User: My target is a Cro/C1-type HTH DNA-binding domain protein: MMIVCKLGNILKRRGIKVSTLARGTGISRTTITSLVRGHSNGVQYDTLSSLCKYLNVSIDMIFEEVDTSNAISVEKLIRELIDNSHYANNKVRIKNLNGEEIGIYKFSTLENGDVEITIGNKE

The starting binder is a nanobody: EVQLVESGGGLVQTGGSLRLSCTASGSNINFLYMGWYRQVPGTQYELVAGITRNGIAIYEDSVKGRFTISRDNAKNTLYLQMNSLKPEDTGMYYCAGDRVGKPPLSWGQGTQVTVSS

Structure prediction before any mutation:
């Protein structure tokens, strides 16, 4: 289980620039950029309150709990790949939470029909 | 499902005014945030003005003081009053809204604004 900051997604979706958010909320550009990039260890209550008021979003729209142990359906994976790719020759890359690139070694079908993807570090 | 329908576009001379309207219909039409976006051919969409349900308005620098965004939550309608229009304001104007639990914006079909000299 981990917490992911969605502030960047909100700004991109609405077309709101970091500079506009900074001026509207009084929050420094450095703080906003840190939140958008996911490099922040936390957020002050006043900062969070200002973001929620200015953007008219609840806390749960800015921060999401992600269950990293859950399997996803084949349909959802395909949809995400299509929605996030602009070019047919774009490659899928996998990184762990430390930023290390992980290789894709094998696709297999389990007895229950699920697809298993075997990943690992290169030697 | 939600539908957004824009109206009020047209041809106007420089210095003129237009009022755009966007009416929402369907289910789950309680938008947290709505905005007007424009596209000049060959360019990306840009935010012209946005407004939260509680009335906080955001404007692109080039339209500040000339355009006024407003919404009537009882009528589910978003407005853009466009005054002192310039040829640079010419483009297709789209209404879009951000709903609870629906990360992609809901978009209208657009209304054309053409400002002549």
């Amino acid at each position: 289980m981990m917490i992911v900051c969605k502030l960047g997604n909100i700004l991109k979706r609405r077309g709101i620039k970091v500079s506009t958010l900074a001026r509207g909320t009084g929050i420094s550009r450095t703080t906003i950029t840190s939140l958008v990039r996911g490099h922040s260890n936390g957020v002050q209550y006043d900062t969070l309150s200002s973001l929620c008021k200015y953007l008219n979003v609840s806390i749960d729209m800015i921060f999401e709990e992600v269950d990293t142990s859950n399997a996803i359906s084949v349909e959802k994976l395909i949809r995400e790949l299509i929605d996030n790719s602009h070019y047919a020759n774009n490659k899928v890359r996998i990184k762990n939470l430390n930023g290390e690139e992980i290789g894709i070694y094998k696709f297999s079908t389990l007895e229950n029909g699920d697809v298993e993807i075997t990943i690992g570090n290169k030697e | 499902e939600v539908q957004l329908v824009e109206s009020g576009g047209g041809l106007v001379q420089t210095g003129g005014s237009l009022r755009l309207s966007c009416t929402a219909s369907g289910s789950n039409i309680n938008f947290l945030y709505m905005g007007w976006y424009r596209q000049v051919p060959g360019t990306q969409y840009e935010l012209v003005a946005g407004i939260t349900r509680n009335g906080i308005a955001i404007y692109e620098d080039s339209v500040k003081g000339r355009f006024t965004i407003s919404r009537d939550n009882a009528k589910n309608t978003l407005y853009l009053q466009m005054n002192s229009l310039k040829p640079e304001d010419t483009g297709m104007y789209y209404c879009a809204g951000d709903r609870v639990g629906k990360p992609p914006l809901s978009w209208g079909q657009g209304t054309q604004v053409t400002v002549s000299s």

How does it sit?

Advisor: Every structure and binding effect here is computed rather than measured. Numbering runs sequentially along each chain, without an antibody scheme.

In the binder's CDR3, D98 forms salt bridges with target R13 and R14. CDR1 meets target R14, I16, N56 and M61, while CDR2 covers target Y54 and N56. Framework residues Y37, L47 and D61 engage target R14, G15 and R23, respectively. Each trial mutates the best binder so far, called the template.

User: Binder L32 rests on target M61 and hydrogen-bonds through its backbone to target N56, while I56 lies against target Y54. What do L32Q and I56M do?

Advisor: The pair is computed to be unfavorable. No reliable pose emerges. Polar glutamine may suit the methionine poorly, but either mutation could be responsible.

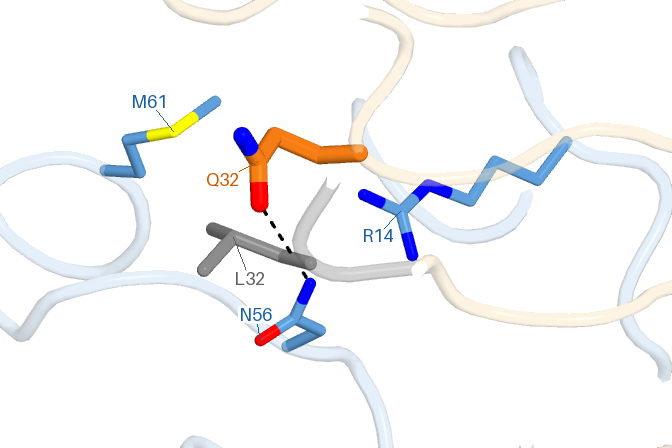
L32Q near target R14, N56 and M61, with the old side chain gray, the new one orange and target residues blue. These views use one predicted model apiece and draw its polar contacts as dashes; the description keeps to bonds found in a majority of the models.

User: What about Y33F, where the tyrosine lies against target R14 and I16?

Advisor: This is computed to be favorable and becomes the template. Phenylalanine keeps both contacts, suggesting that the ring does the packing and the hydroxyl is dispensable.

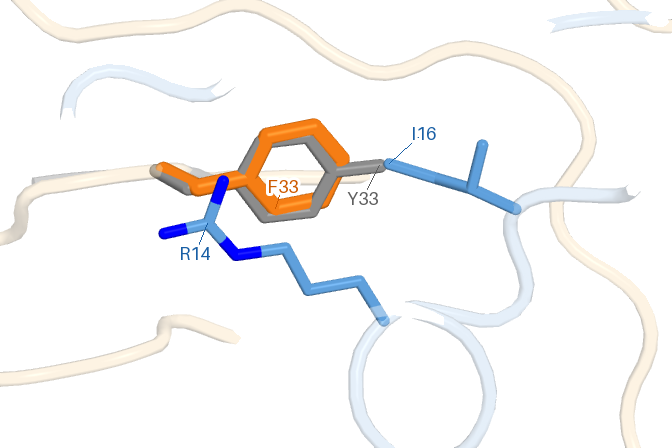
Y33F beside target R14 and I16.

User: And L32F, D98M and P103A? The old residues respectively meet target N56 and M61, bridge target R13 and R14, and graze target R13.

Advisor: Together they are computed to be strongly unfavorable. The binder has no dependable placement, plausibly because methionine cannot replace the aspartate's salt bridges.

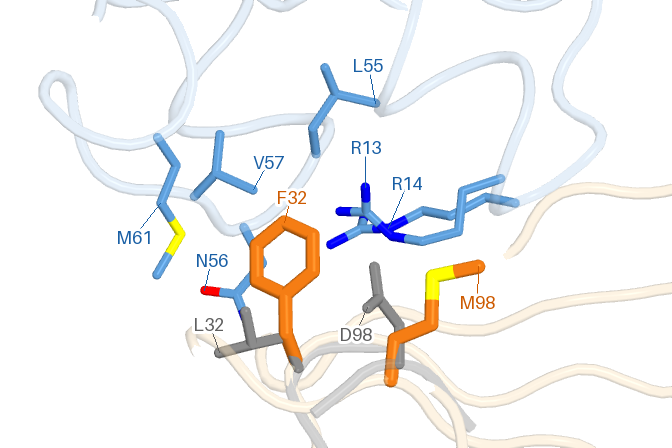
D98M and L32F overlaid on the earlier pose, near target R13, R14, N56 and M61.

User: Binder N54 brushes target K53 and N56. Does N54D matter?

Advisor: Predicted binding is about the same, so the template stays. The aspartate only grazes target N56, forming no salt bridge with the nearby lysine.

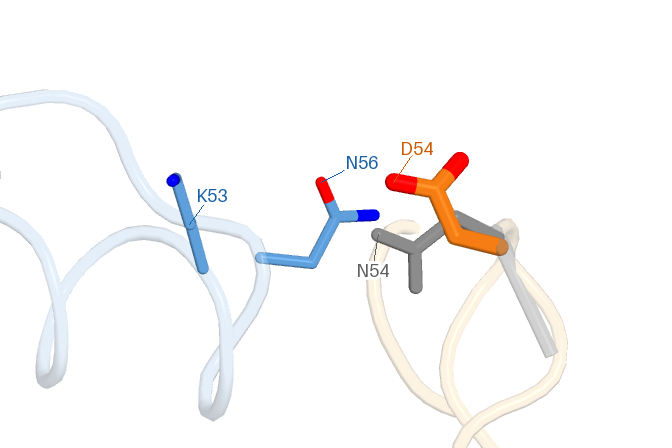
N54D with target K53 and N56.

User: L105 leans on target R13. How does L105S fare?

Advisor: It is computed to be unfavorable. Serine makes no lasting contact, and although binder D98 gains packing against target R14, that apparently cannot replace the leucine's nonpolar surface.

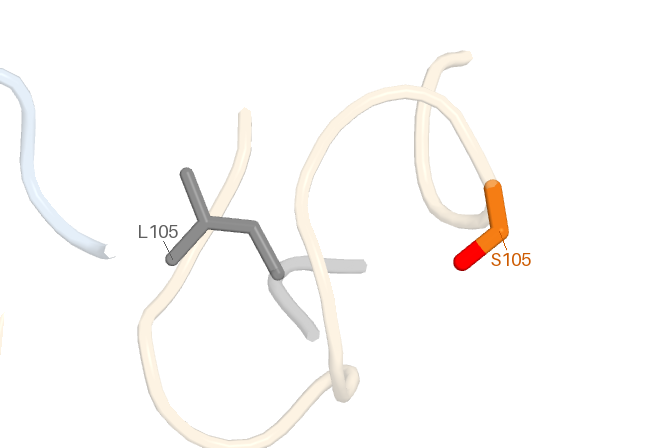
L105S, with no target residue close enough to show.

User: Suppose F33L, at the contact with target R14 and I16, comes with I56E, at the contact with target Y54?

Advisor: That combination is computed to be highly unfavorable, leaving the pose uncertain. Losing a ring and putting charge at a hydrophobic contact could both contribute.

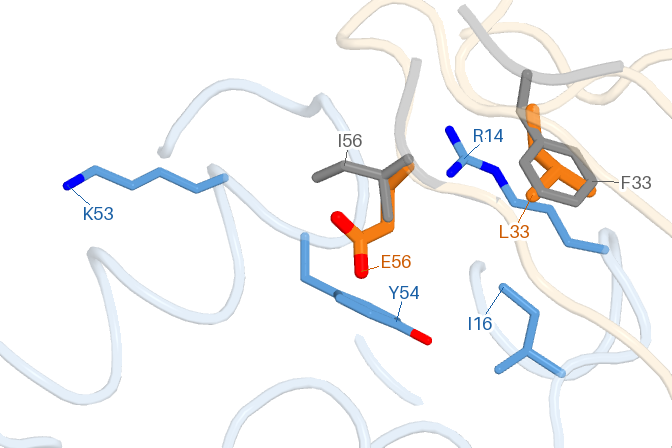
F33L and I56E overlaid on the earlier pose, with target R14, I16, K53 and Y54.

User: Binder R53 skims target N56, and L105 rests against target R13. What happens with R53Y and L105Y?

Advisor: The result is computed to be unfavorable. Y53 still skims target N56, but Y105 has no steady partner. As with serine, losing the leucine's packing is a likely cost.

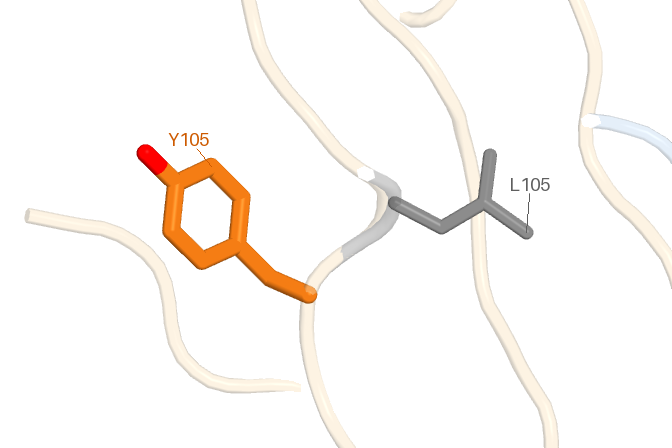
L105Y, with no target residue within drawing range.

User: How about T52V, N54S and D98L? T52 sits against target N56, N54 brushes target K53 and N56, and D98 pairs with target R13 and R14.

Advisor: This trial is computed to be very unfavorable. No pose can be trusted. Removing the negative charge is again a suspect, though the CDR2 mutations may add to the damage.

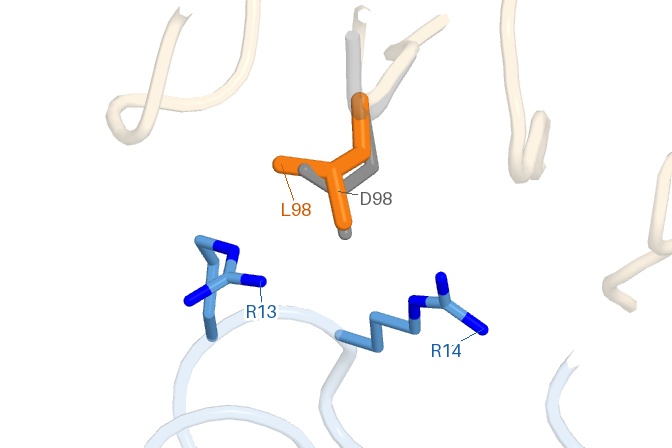
D98L overlaid on the earlier pose beside target R13 and R14.

User: P103 only grazes target R13. What does P103L change?

Advisor: It is computed to be roughly neutral and is not kept. L103 gains a backbone hydrogen bond to target R13, which seems insufficient by itself.

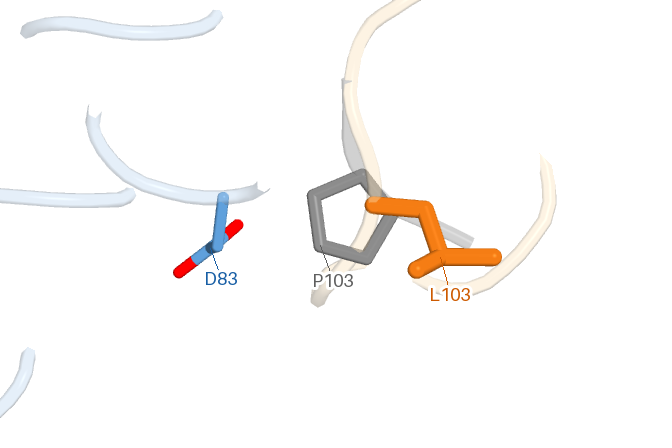
P103L near target D83.

User: And T52K with R53D, where the threonine presses on target N56 and the arginine lightly touches it?

Advisor: These are computed to be strongly unfavorable, with no convincing pose. A long, charged lysine may not fit where compact threonine sits, but the neighboring charge reversal could also matter.

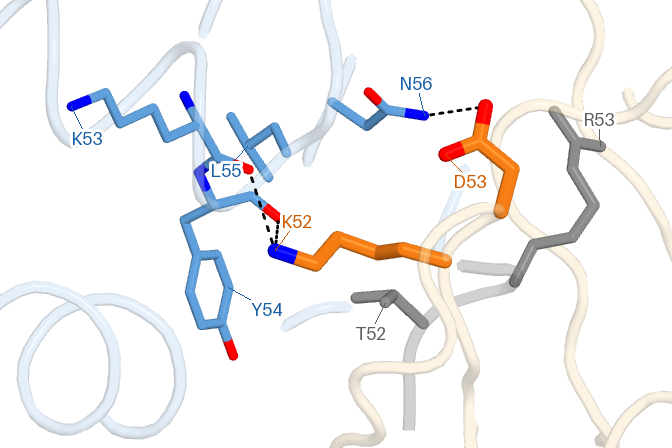
T52K and R53D near target K53, Y54, L55 and N56.

User: What if D98Q alone replaces the salt-bridge partner of target R13 and R14?

Advisor: By itself, it is computed to be severely unfavorable. The binder's placement becomes unreliable. Glutamine can hydrogen-bond but is longer and neutral, so this result, like those including methionine or leucine here, suggests the arginines need a carboxylate.

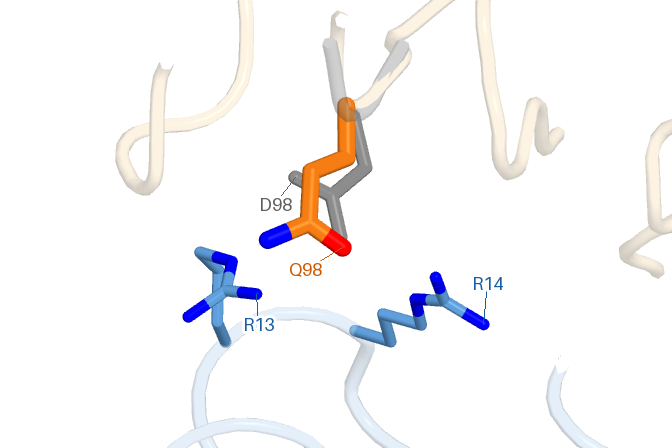
D98Q overlaid on the earlier pose with target R13 and R14.

User: Binder R53 and P103 lightly touch target N56 and R13, respectively. What about R53G with P103S?

Advisor: The pair is computed to be favorable, and both join F33 in the template. G53 still grazes target N56, binder N54 now packs against that residue, and the S103 backbone hydrogen-bonds to target R13. P103L makes such a bond without benefit, so smaller side chains or freer loops may explain the gain, though neither mutation is isolated.

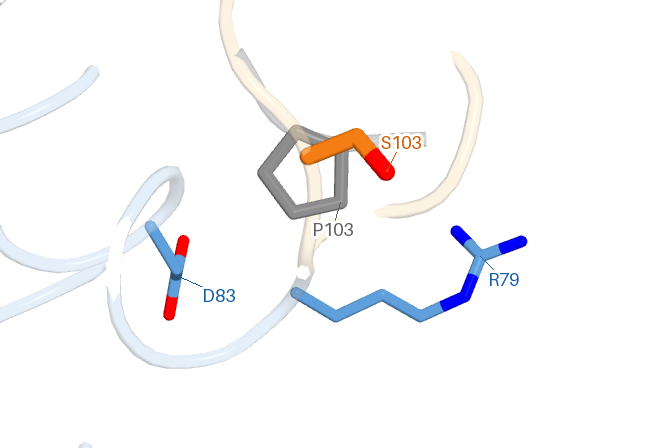
P103S near target R79 and D83.

User: Now the G101 and S103 backbones bond to target R13, and K102 lies on target M61. How do G101S, K102F and S103Y fare?

Advisor: They are computed to be unfavorable. S101 and F102 lack stable contacts, and Y103 merely brushes target R13 and R79. Binder N54 gains a hydrogen bond to the target K53 backbone, but the added bulk probably disturbs CDR3.

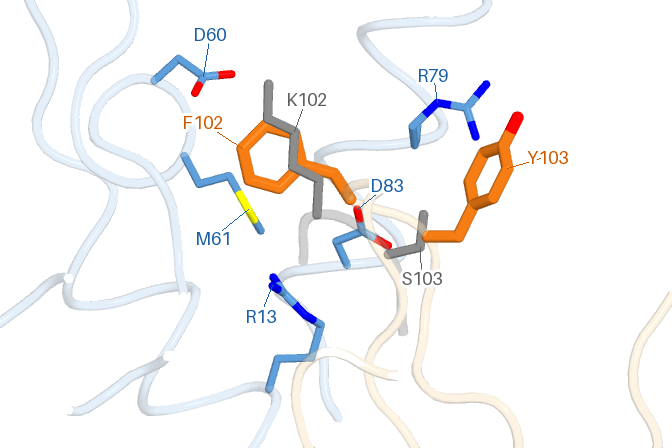
S103Y and K102F among target R13, D60, M61, R79 and D83.

User: And G101Y alone, at the glycine whose backbone bonds to target R13?

Advisor: That too is computed to be unfavorable. Tyrosine trades the bond for packing on target M61, while binder N54 again bonds to target K53. Glycine may permit a loop shape that serine and tyrosine resist.

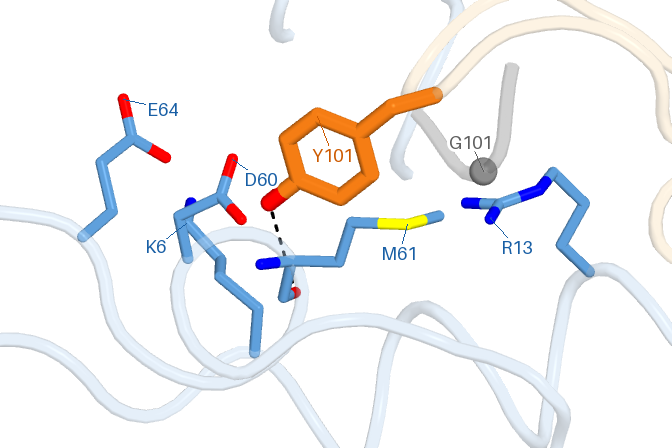
G101Y among target K6, R13, D60, M61 and E64.

User: What of L32I, A57I and P104Y? L32 meets target N56 and M61, A57 has no steady contact, and P104 skims target R13.

Advisor: This set is computed to be favorable, so all three enter the template. I32 keeps the leucine's contacts, I57 still has no steady partner, and Y104 grazes target R13 and D83. Binder N54 bonds to the target K53 backbone, while F33 loses target I16 and G101 loses its bond to target R13. Since the N54 bond also appears in unfavorable trials, the contacts do not explain the gain.

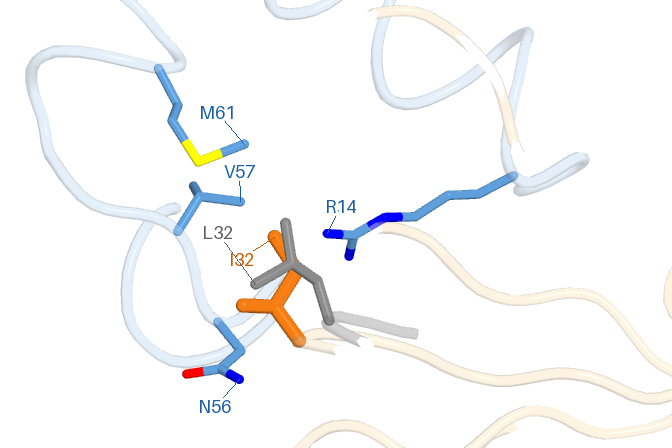
L32I beside target R14, N56, V57 and M61.

User: K102 now grazes target R13, and Y104 target R13 and D83. Do K102R and Y104W make a difference?

Advisor: The prediction is essentially unchanged, and the template stands. Both new residues only brush target R13, so these peripheral positions seem to tolerate similar side chains.

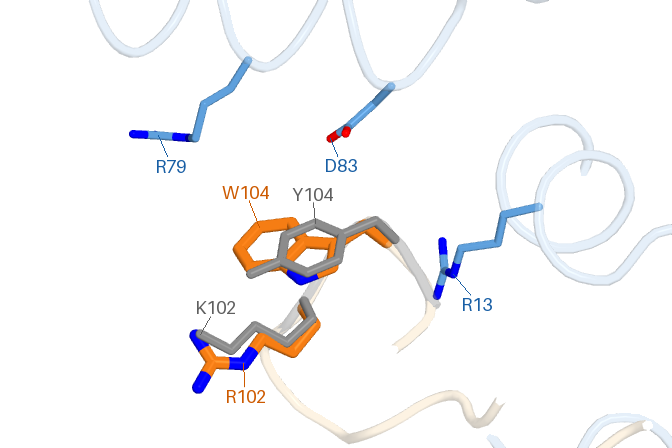
Y104W and K102R near target R13, R79 and D83.

User: How about F33L, N54A and Y104S? F33 lies on target R14, N54 engages target K53 and N56, and Y104 skims target R13 and D83.

Advisor: The trio is computed to be strongly unfavorable. L33 still meets target R14, but A54 only grazes target N56, and S104 target R13. The pose shifts: binder I32 moves its packing from target M61 to N56, and I58 loses target I16. Binder E46 gains a salt bridge to target K17, and L47 swaps packing on target G15 for a bond between backbones. Three smaller side chains may remove support for the earlier pose, though none can be blamed alone.

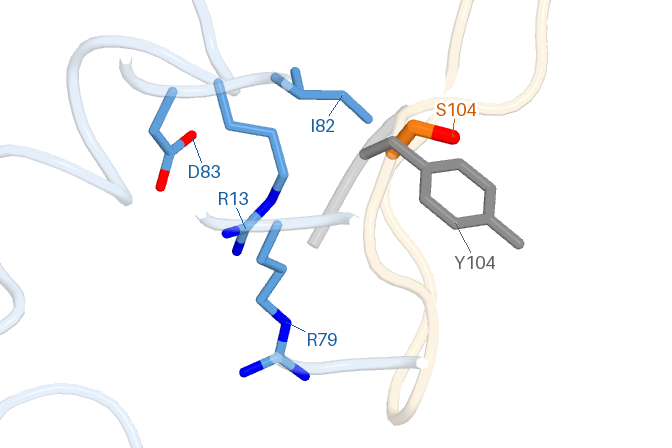
Y104S near target R13, R79, I82 and D83.

User: Which design comes out best?

Advisor: The one carrying L32I, Y33F, R53G, A57I, P103S and P104Y is computed to be far more favorable than the start, with a confidently modelled interface.

Its sequence is: EVQLVESGGGLVQTGGSLRLSCTASGSNINFIFMGWYRQVPGTQYELVAGITGNGIIIYEDSVKGRFTISRDNAKNTLYLQMNSLKPEDTGMYYCAGDRVGKSYLSWGQGTQVTVSS

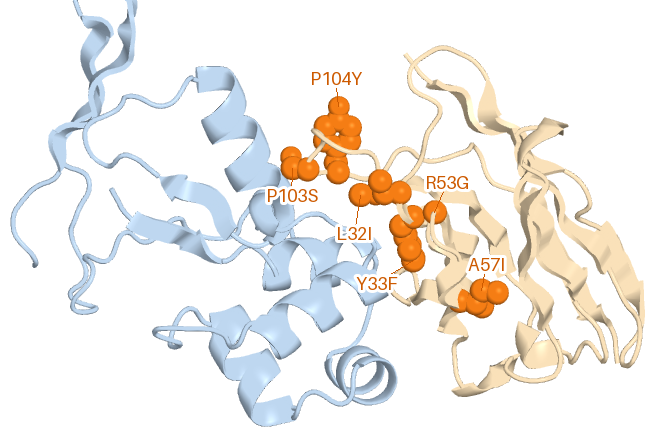
The final complex, with the target pale blue, the binder pale orange and side chains that differ from the start as orange spheres.

User: What does this target want from a binder?

Advisor: Most clearly, the predictions favor aspartate at binder position 98, pairing with target R13 and R14, with nonpolar L105 and aromatic F33 against those arginines. They also favor keeping hydrophobic I32 on target M61, I56 and I58 on target Y54, and compact, polar T52 and N54 by target N56, though that evidence comes from combined mutations or contacts alone. Binder Y37, L47 and D61 retain their framework contacts but go unvaried. Small residues at 53 and 103 are favored together.

The predictions argue against neutralizing D98, replacing L105 with serine or tyrosine, or enlarging G101 and, less certainly, against putting charge at binder positions 52 or 56 or removing the ring at 33.